Target, a DUF3783 domain-containing protein: MVEESRKYRFIIVHGFSDKEFLDFYNKYKENKLPPAIFAVTTEHSLKMKLEDLINTLIKEHEEFMRKRKGK

Starting binder, a nanobody: QVQLVESGGGLVQAGGSLRLSCAASGFTDEIIFAYWYRQAPGKEREWVAAIVISSSETRYADSVKGRFTISRDNAKNTVYLQMNSLKPEDTAVYYCNVVSRTGAGILLEYWGQGTQVTVSA

Predicted structure:
């Protein structure tokens, strides 16, 4: 689990309005920073242990990647 | 299946107008941002315009401000780029880019295949 989480870069976003996040995310993309998985917090995710949240994000990201490549 | 389909590209004389469409289908997650990018031959892809889906707030690259307008139609799940006062420098393949948010909060990005815009002198 921990070693698999080192394969991915995560950015957890909390407290941004949609406008603020648009501006932030645009600058992130334009400056060609290292690719990372972005996740905004939810009421549910805020109550999770950080390790459990990271594992959930990995699983969902991998399912998304399989779905796009699963031909 | 998630799809983004761009249309509306073509050949136009300088000073003319074109309207690009990006039809989004197959999304189960909330679309939060939509973008137009463009890539001219031999150049890196560059950002052109952005819209926040919930509020319709927009942002533009300096090179297109006052000439291009991004908008959307909620009923059709479609994003538009109205391009006026076109210049030869606007010649590029234009790409639709959409960001969605899953129930868990993950952002996912999708890209269309692009539509060619050619502006002749």
């Amino acid at each position: 689990m921990v070693e698999e989480s080192r394969k991915y870069r995560f950015i957890i976003v909390h407290g941004f309005s949609d406008k603020e996040f648009l501006d932030f995310y645009n600058k992130y993309k334009e400056n060609k920073l290292p690719p990372a998985i972005f996740a905004v917090t939810t009421e549910h995710s805020l109550k999770m242990k950080l390790e459990d949240l990271i594992n959930t994000l990995i699983k969902e990201h991998e399912e998304f990647m399989r779905k796009r490549k699963g031909k | 299946q998630v799809q983004l389909v761009e249309s509306g590209g073509g050949l136009v004389q300088a000073g003319g107008s074109l309207r690009l469409s990006c039809a989004a289908s197959g999304f189960t997650d909330e679309i939060i941002f939509a973008y137009w990018y463009r890539q001219a031959p031999g150049k890196e892809r560059e950002w052109v315009a952005a819209i926040v889906i919930s509020s319709s707030e927009t942002r533009y690259a300096d090179s297109v401000k006052g000439r291009f307008t991004i908008s959307r139609d909620n009923a059709k799940n479609t994003v538009y780029l109205q391009m006026n006062s076109l210049k030869p420098e606007d010649t590029a393949v234009y790409y639709c880019n959409v960001v969605s948010r899953t129930g868990a909060g993950i952002l996912l990005e999708y890209w269309g295949q692009g539509t060619q815009v050619t502006v002749s002198a």

The site has helical surfaces around target Leu22 and Phe64, and a strand running from Ile37 to Val40. The binder's CDR1 and CDR2 loops cover the first surface, while CDR3 pairs with the strand and reaches the second. Residues are numbered sequentially along each chain, without an antibody numbering scheme.

All structures and binding outcomes here are inferred by computation, not measured. Each design is compared with the parent sequence, the best so far, and its edits carry forward only if it ranks higher.

What happens with Phe33Asn/Gly105Phe, in CDR1 and CDR3? The design ranks far lower. In the parent sequence, Phe33 rests against target Phe21, Leu22 and Tyr25, and Gly105 shares a backbone hydrogen bond with target Val40. The edited binder cannot be placed reliably, so its contacts are unknown, and neither edit can be blamed alone.

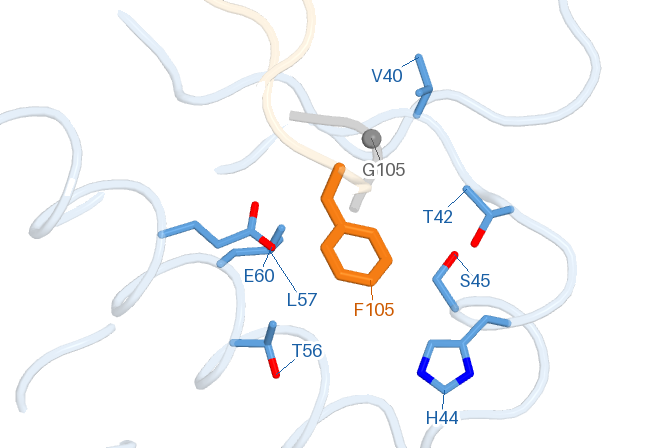
Gly105Phe, with the old residue gray, the new one orange, and target residues including Val40, Thr42 and Glu60 blue. Each close-up shows one of several predicted models, with close polar atoms joined by dashes; the discussion ignores those that don't recur across predictions.

How does Gly105Asn fare? It is inferior by the score. Asparagine keeps the backbone bond and adds contact with target Val40 and Thr42, while binder Ala104 meets target Glu60. The added contact does not help, perhaps because the loop needs a shape that glycine adopts more easily.

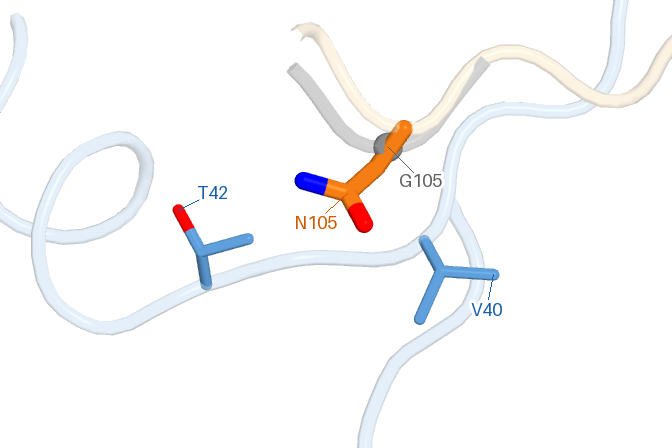
Gly105Asn beside target Val40 and Thr42.

Does Leu108Met, in CDR3, make a difference? The ranking is essentially unchanged. Methionine, a flexible hydrophobic residue of similar size, lies against target Phe64 just as leucine does.

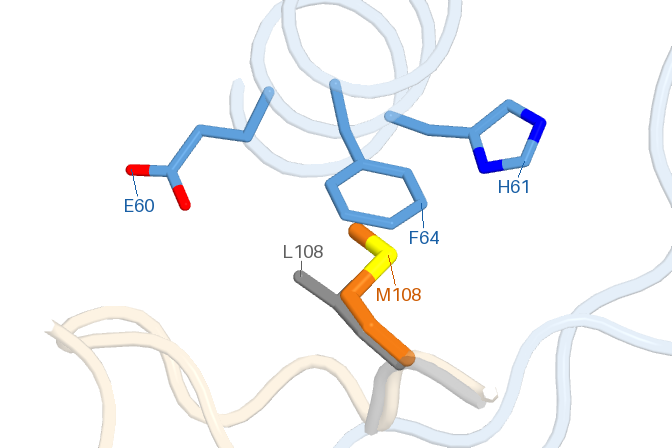
Leu108Met with target Glu60, His61 and Phe64.

What about Leu108Phe? This edit is computed to be favorable and enters the parent sequence. The ring retains contact with target Phe64 and also reaches Glu60 and His61. A broad aromatic face probably covers this stretch of helix better than leucine or methionine can.

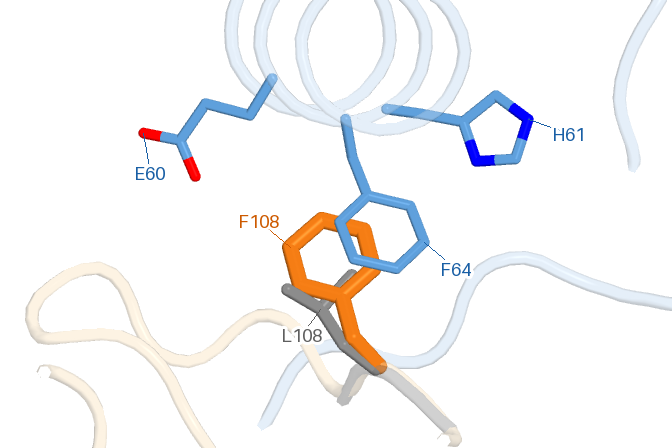
Leu108Phe with target Glu60, His61 and Phe64.

What does Tyr35Thr do in CDR1? The design ranks lower. Tyrosine touches target Leu22 and hydrogen-bonds to Asn26, whereas threonine makes no lasting contact. Binder Phe33 and Leu107 also lose target Tyr25, and binder Asn97 loses its bond to target Lys29. These losses accompany the drop but need not be its cause.

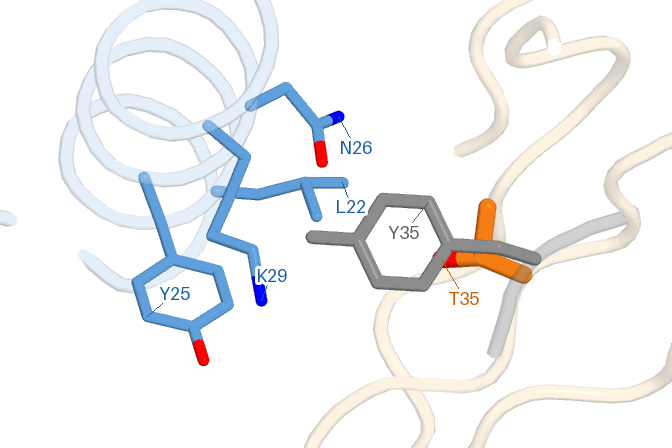
Tyr35Thr near target Leu22, Tyr25, Asn26 and Lys29.

How does Leu107Tyr, in CDR3, compare? It is computed to be unfavorable. Both residues touch target Phe21 and pair with the backbone of Phe38, but tyrosine trades Tyr25 for Ala39 and Val40. Elsewhere, new hydrogen bonds form while those from binder Tyr35 to target Asn26 and binder Ser54 to target Asp18 break. The larger ring may shift how the binder sits.

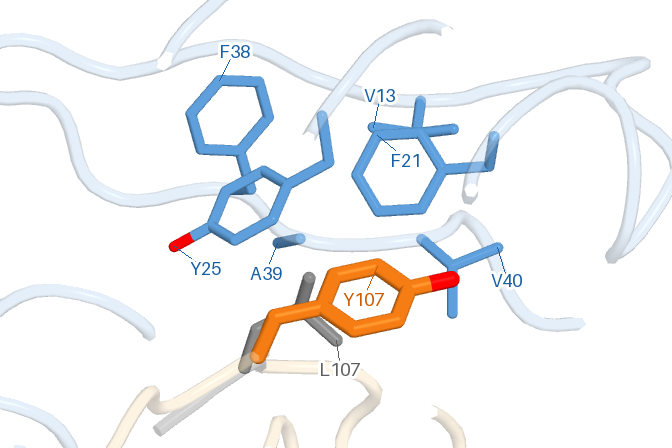
Leu107Tyr among target Phe21, Tyr25, Phe38, Ala39 and Val40.

What follows from Tyr35Leu/Tyr110Ser? The pair is inferior by the score. Leu35 only grazes target Asn26, without tyrosine's hydrogen bond, and Ser110 in CDR3 gives up target Phe64. Binder Leu107 and Phe108 also lose target Tyr25 and His61, respectively. Both helical surfaces are less covered, but the cost cannot be divided between the edits.

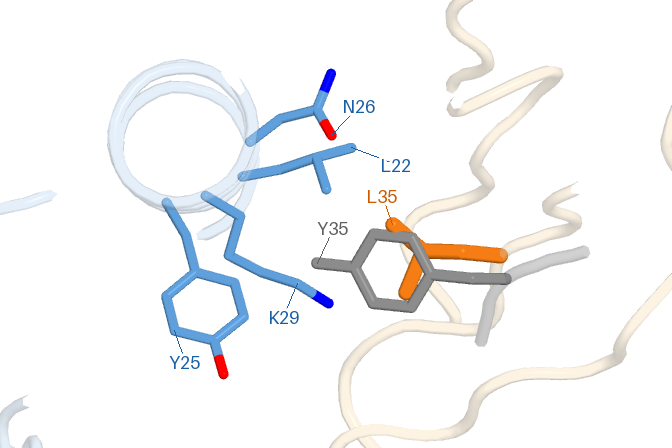
Tyr35Leu near target Leu22, Tyr25, Asn26 and Lys29.

Does Ile106Leu, in CDR3, move the ranking? It stays about level. Both isomers sit against target Ile37, Leu57, Glu60 and His61, so the position of the branch seems to matter little. A new contact between binder Thr102 and target Glu60 brings no evident benefit.

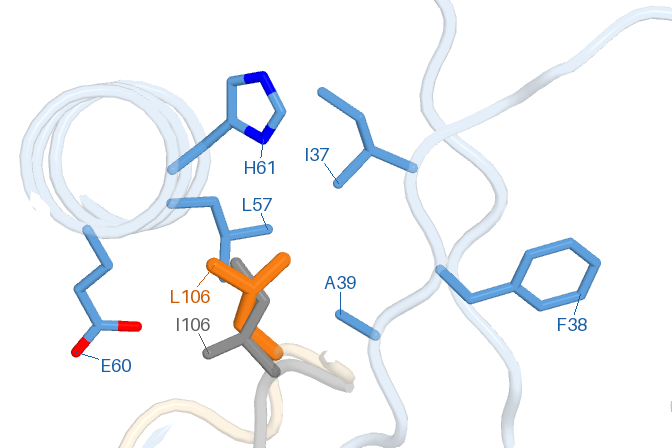
Ile106Leu among target Ile37, Leu57, Glu60 and His61.

Where does Gly105Pro rank? It falls far below the parent sequence. The backbone bond to target Val40 survives, and proline adds contact with Val40 and Thr42, much as asparagine does. The contacts do not explain the drop, though proline's restricted backbone may fit this loop poorly.

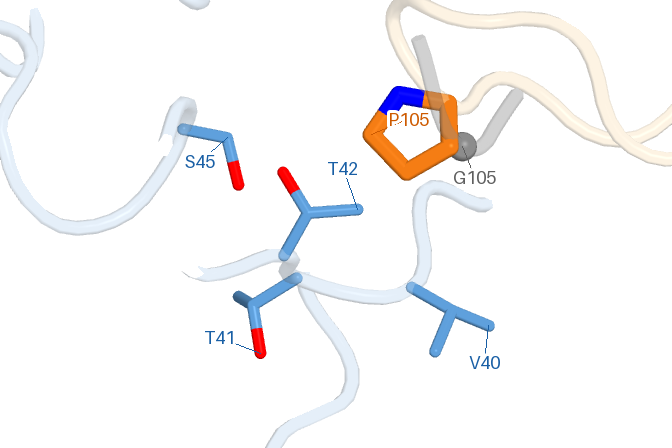
Gly105Pro beside target Val40, Thr41, Thr42 and Ser45.

What is the effect of Phe33Lys/Tyr35Ser? It is computed to be strongly unfavorable. Lys33 keeps target Leu22 and bonds to Asn26 but loses Phe21 and Tyr25, while Ser35 has no persistent partner. Binder Tyr37 and Asn97 both lose their bonds to target Lys29, although binder Arg101 gains a salt bridge with target Asp18. A charge probably suits this hydrophobic patch poorly, but the lysine is not tested alone.

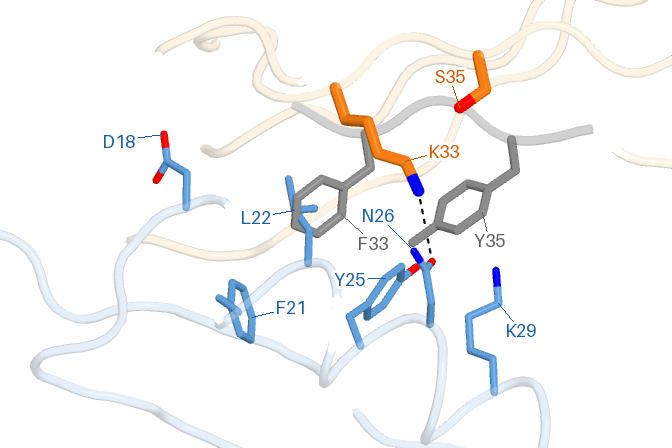
Phe33Lys/Tyr35Ser facing target Phe21, Leu22, Tyr25, Asn26 and Lys29.

How does Arg59Tyr, in CDR2, turn out? The design ranks lower. Arginine forms a salt bridge with target Asp23, despite lying near the like charge of Lys19. Tyrosine touches target Lys19 and Leu22 but cannot make that bridge, and neighboring contacts rearrange. The lost charge pair plausibly outweighs any relief from repulsion.

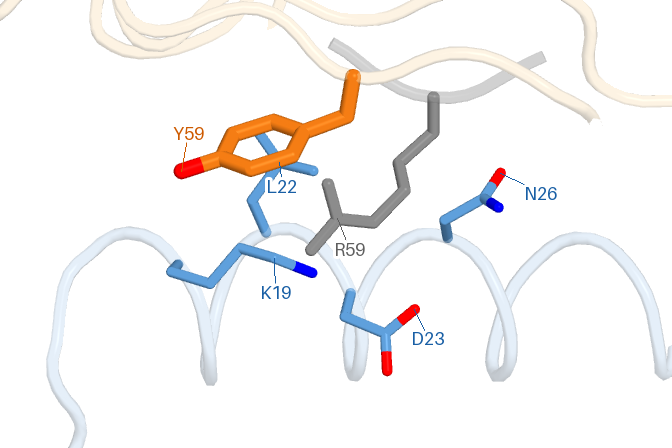
Arg59Tyr with target Lys19, Leu22, Asp23 and Asn26.

What comes of Arg101Leu/Ile106Leu, both in CDR3? The design is comparable by the score. Leu101 settles against target Val40, which arginine only brushes. Meanwhile, binder position 106 loses target Ile37 and binder Phe33 loses target Tyr25, so small gains and losses may cancel.

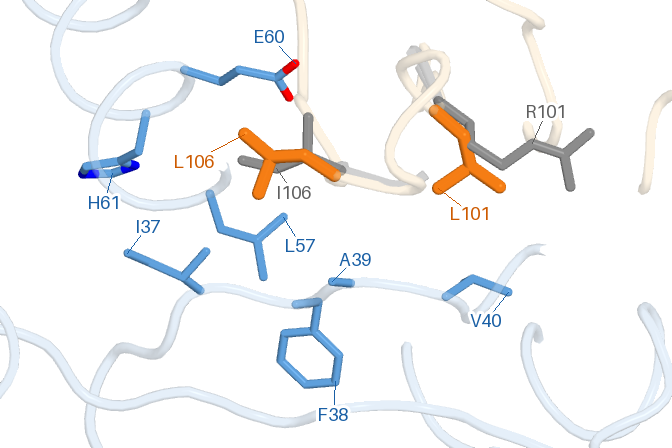
Arg101Leu/Ile106Leu with target Ile37, Val40, Leu57, Glu60 and His61.

What does Gly105Leu yield? The result is markedly inferior by the score. Leucine keeps the backbone bond and touches target Val40 and Thr42, but contacts shift elsewhere, and binder Tyr35 and Glu109 lose their bonds to target Asn26 and Tyr25, respectively. Polar, cyclic and hydrophobic replacements all rank lower, suggesting that glycine's small size or backbone freedom matters here.

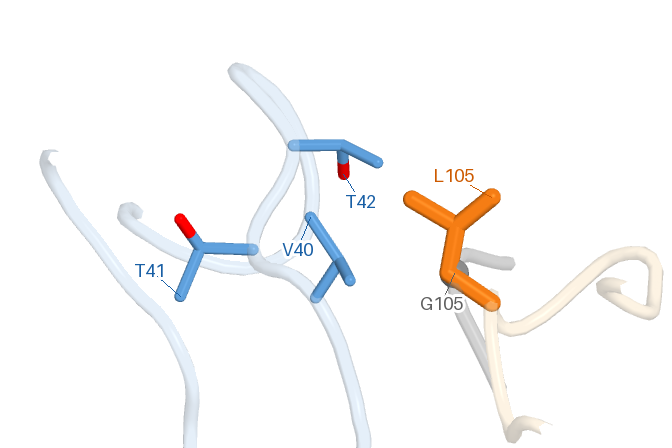
Gly105Leu beside target Val40, Thr41 and Thr42.

Does Tyr110Phe matter? It is computed to be roughly neutral. Either ring leans on target Phe64, so the hydroxyl appears dispensable.

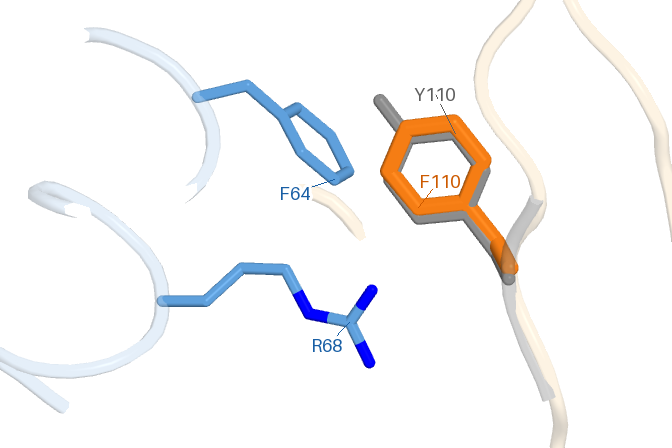
Tyr110Phe near target Phe64 and Arg68.

How does Gly103Arg, in CDR3, perform? It ranks higher and joins the parent sequence. Glycine scarcely reaches target Thr42, whereas arginine makes a backbone hydrogen bond to it, and also lies against and hydrogen-bonds to target His44. The long polar side chain appears to extend the interface onto a little-used edge of the site.

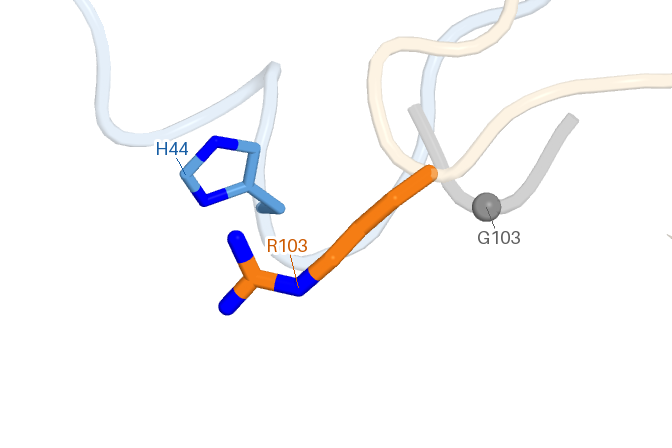
Gly103Arg beside target His44.

What happens with Tyr35Ser alone? The ranking hardly moves. Serine gives up tyrosine's contacts with target Leu22, Asn26 and Lys29, and the same neighboring contacts disappear as with threonine. The contacts do not explain why these edits fare differently, and their parent sequences also differ. Tyrosine is evidently not essential in this one.

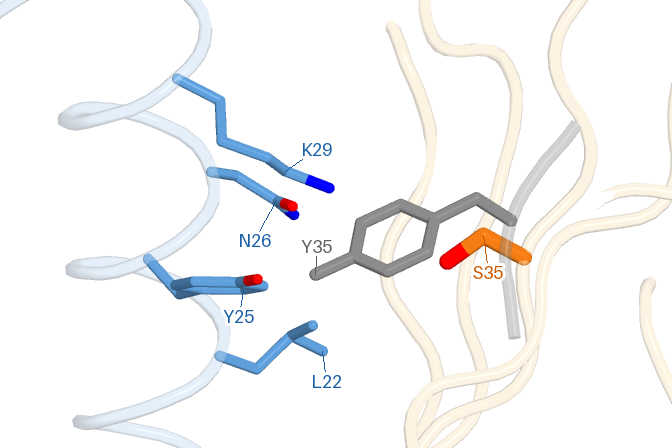
Tyr35Ser near target Leu22, Tyr25, Asn26 and Lys29.

What about Glu57Asp/Ile106Asn, in CDR2 and CDR3? The pair is superior by the score, and both edits are kept. Asp57 touches target Lys19, as glutamate does. Asn106 loses target Ile37 and His61 but stays against Leu57 and Glu60, now hydrogen-bonding to Glu60 and the backbone of Leu57. Contact with target Val40 passes from binder Arg101 to Leu107. The new bonds are a plausible source of the gain, though neither edit is tested separately.

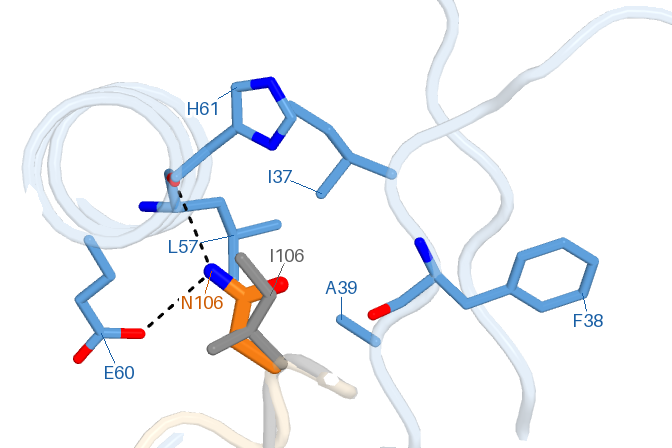
Ile106Asn among target Ile37, Leu57, Glu60 and His61.

The best design overall carries Glu57Asp/Gly103Arg/Ile106Asn/Leu108Phe. It ranks far higher than the starting nanobody, and its interface is predicted with confidence.

Final sequence: QVQLVESGGGLVQAGGSLRLSCAASGFTDEIIFAYWYRQAPGKEREWVAAIVISSSDTRYADSVKGRFTISRDNAKNTVYLQMNSLKPEDTAVYYCNVVSRTRAGNLFEYWGQGTQVTVSA

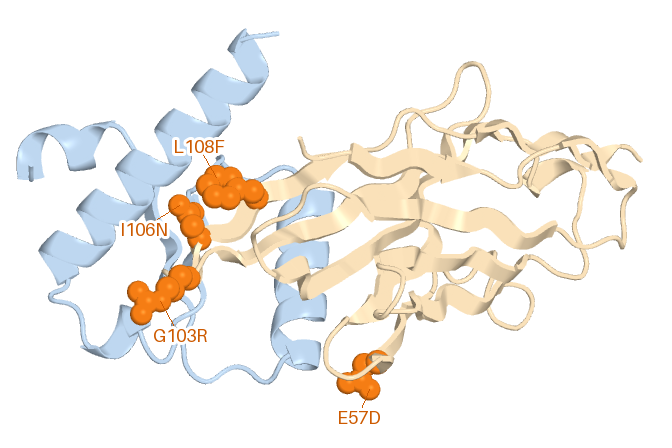
The whole final complex, with the target pale blue, the binder pale orange and the side chains that differ from the start shown as orange spheres.

The predictions favor a binder whose CDR3 pairs with the target strand through Gly105 and Leu107. Around that pairing, they favor an aromatic ring at binder position 108 against target Glu60, His61 and Phe64, either tyrosine or phenylalanine at 110, and a long polar arginine at 103 reaching target His44. Binder position 106 accepts isoleucine or leucine, but a hydrogen-bonding asparagine ranks higher when accompanied by Asp57.

On the other helical surface, the predictions favor binder Arg59 opposite target Asp23, and probably binder Phe33 on the hydrophobic patch, although it is replaced only in paired edits. Binder Tyr35 is a reasonable choice, with serine tolerated in one setting and threonine unfavorable in another. The edits to avoid are replacing Gly105, enlarging Leu107 to tyrosine and trading the Arg59 salt bridge for a ring, even when they create new contacts.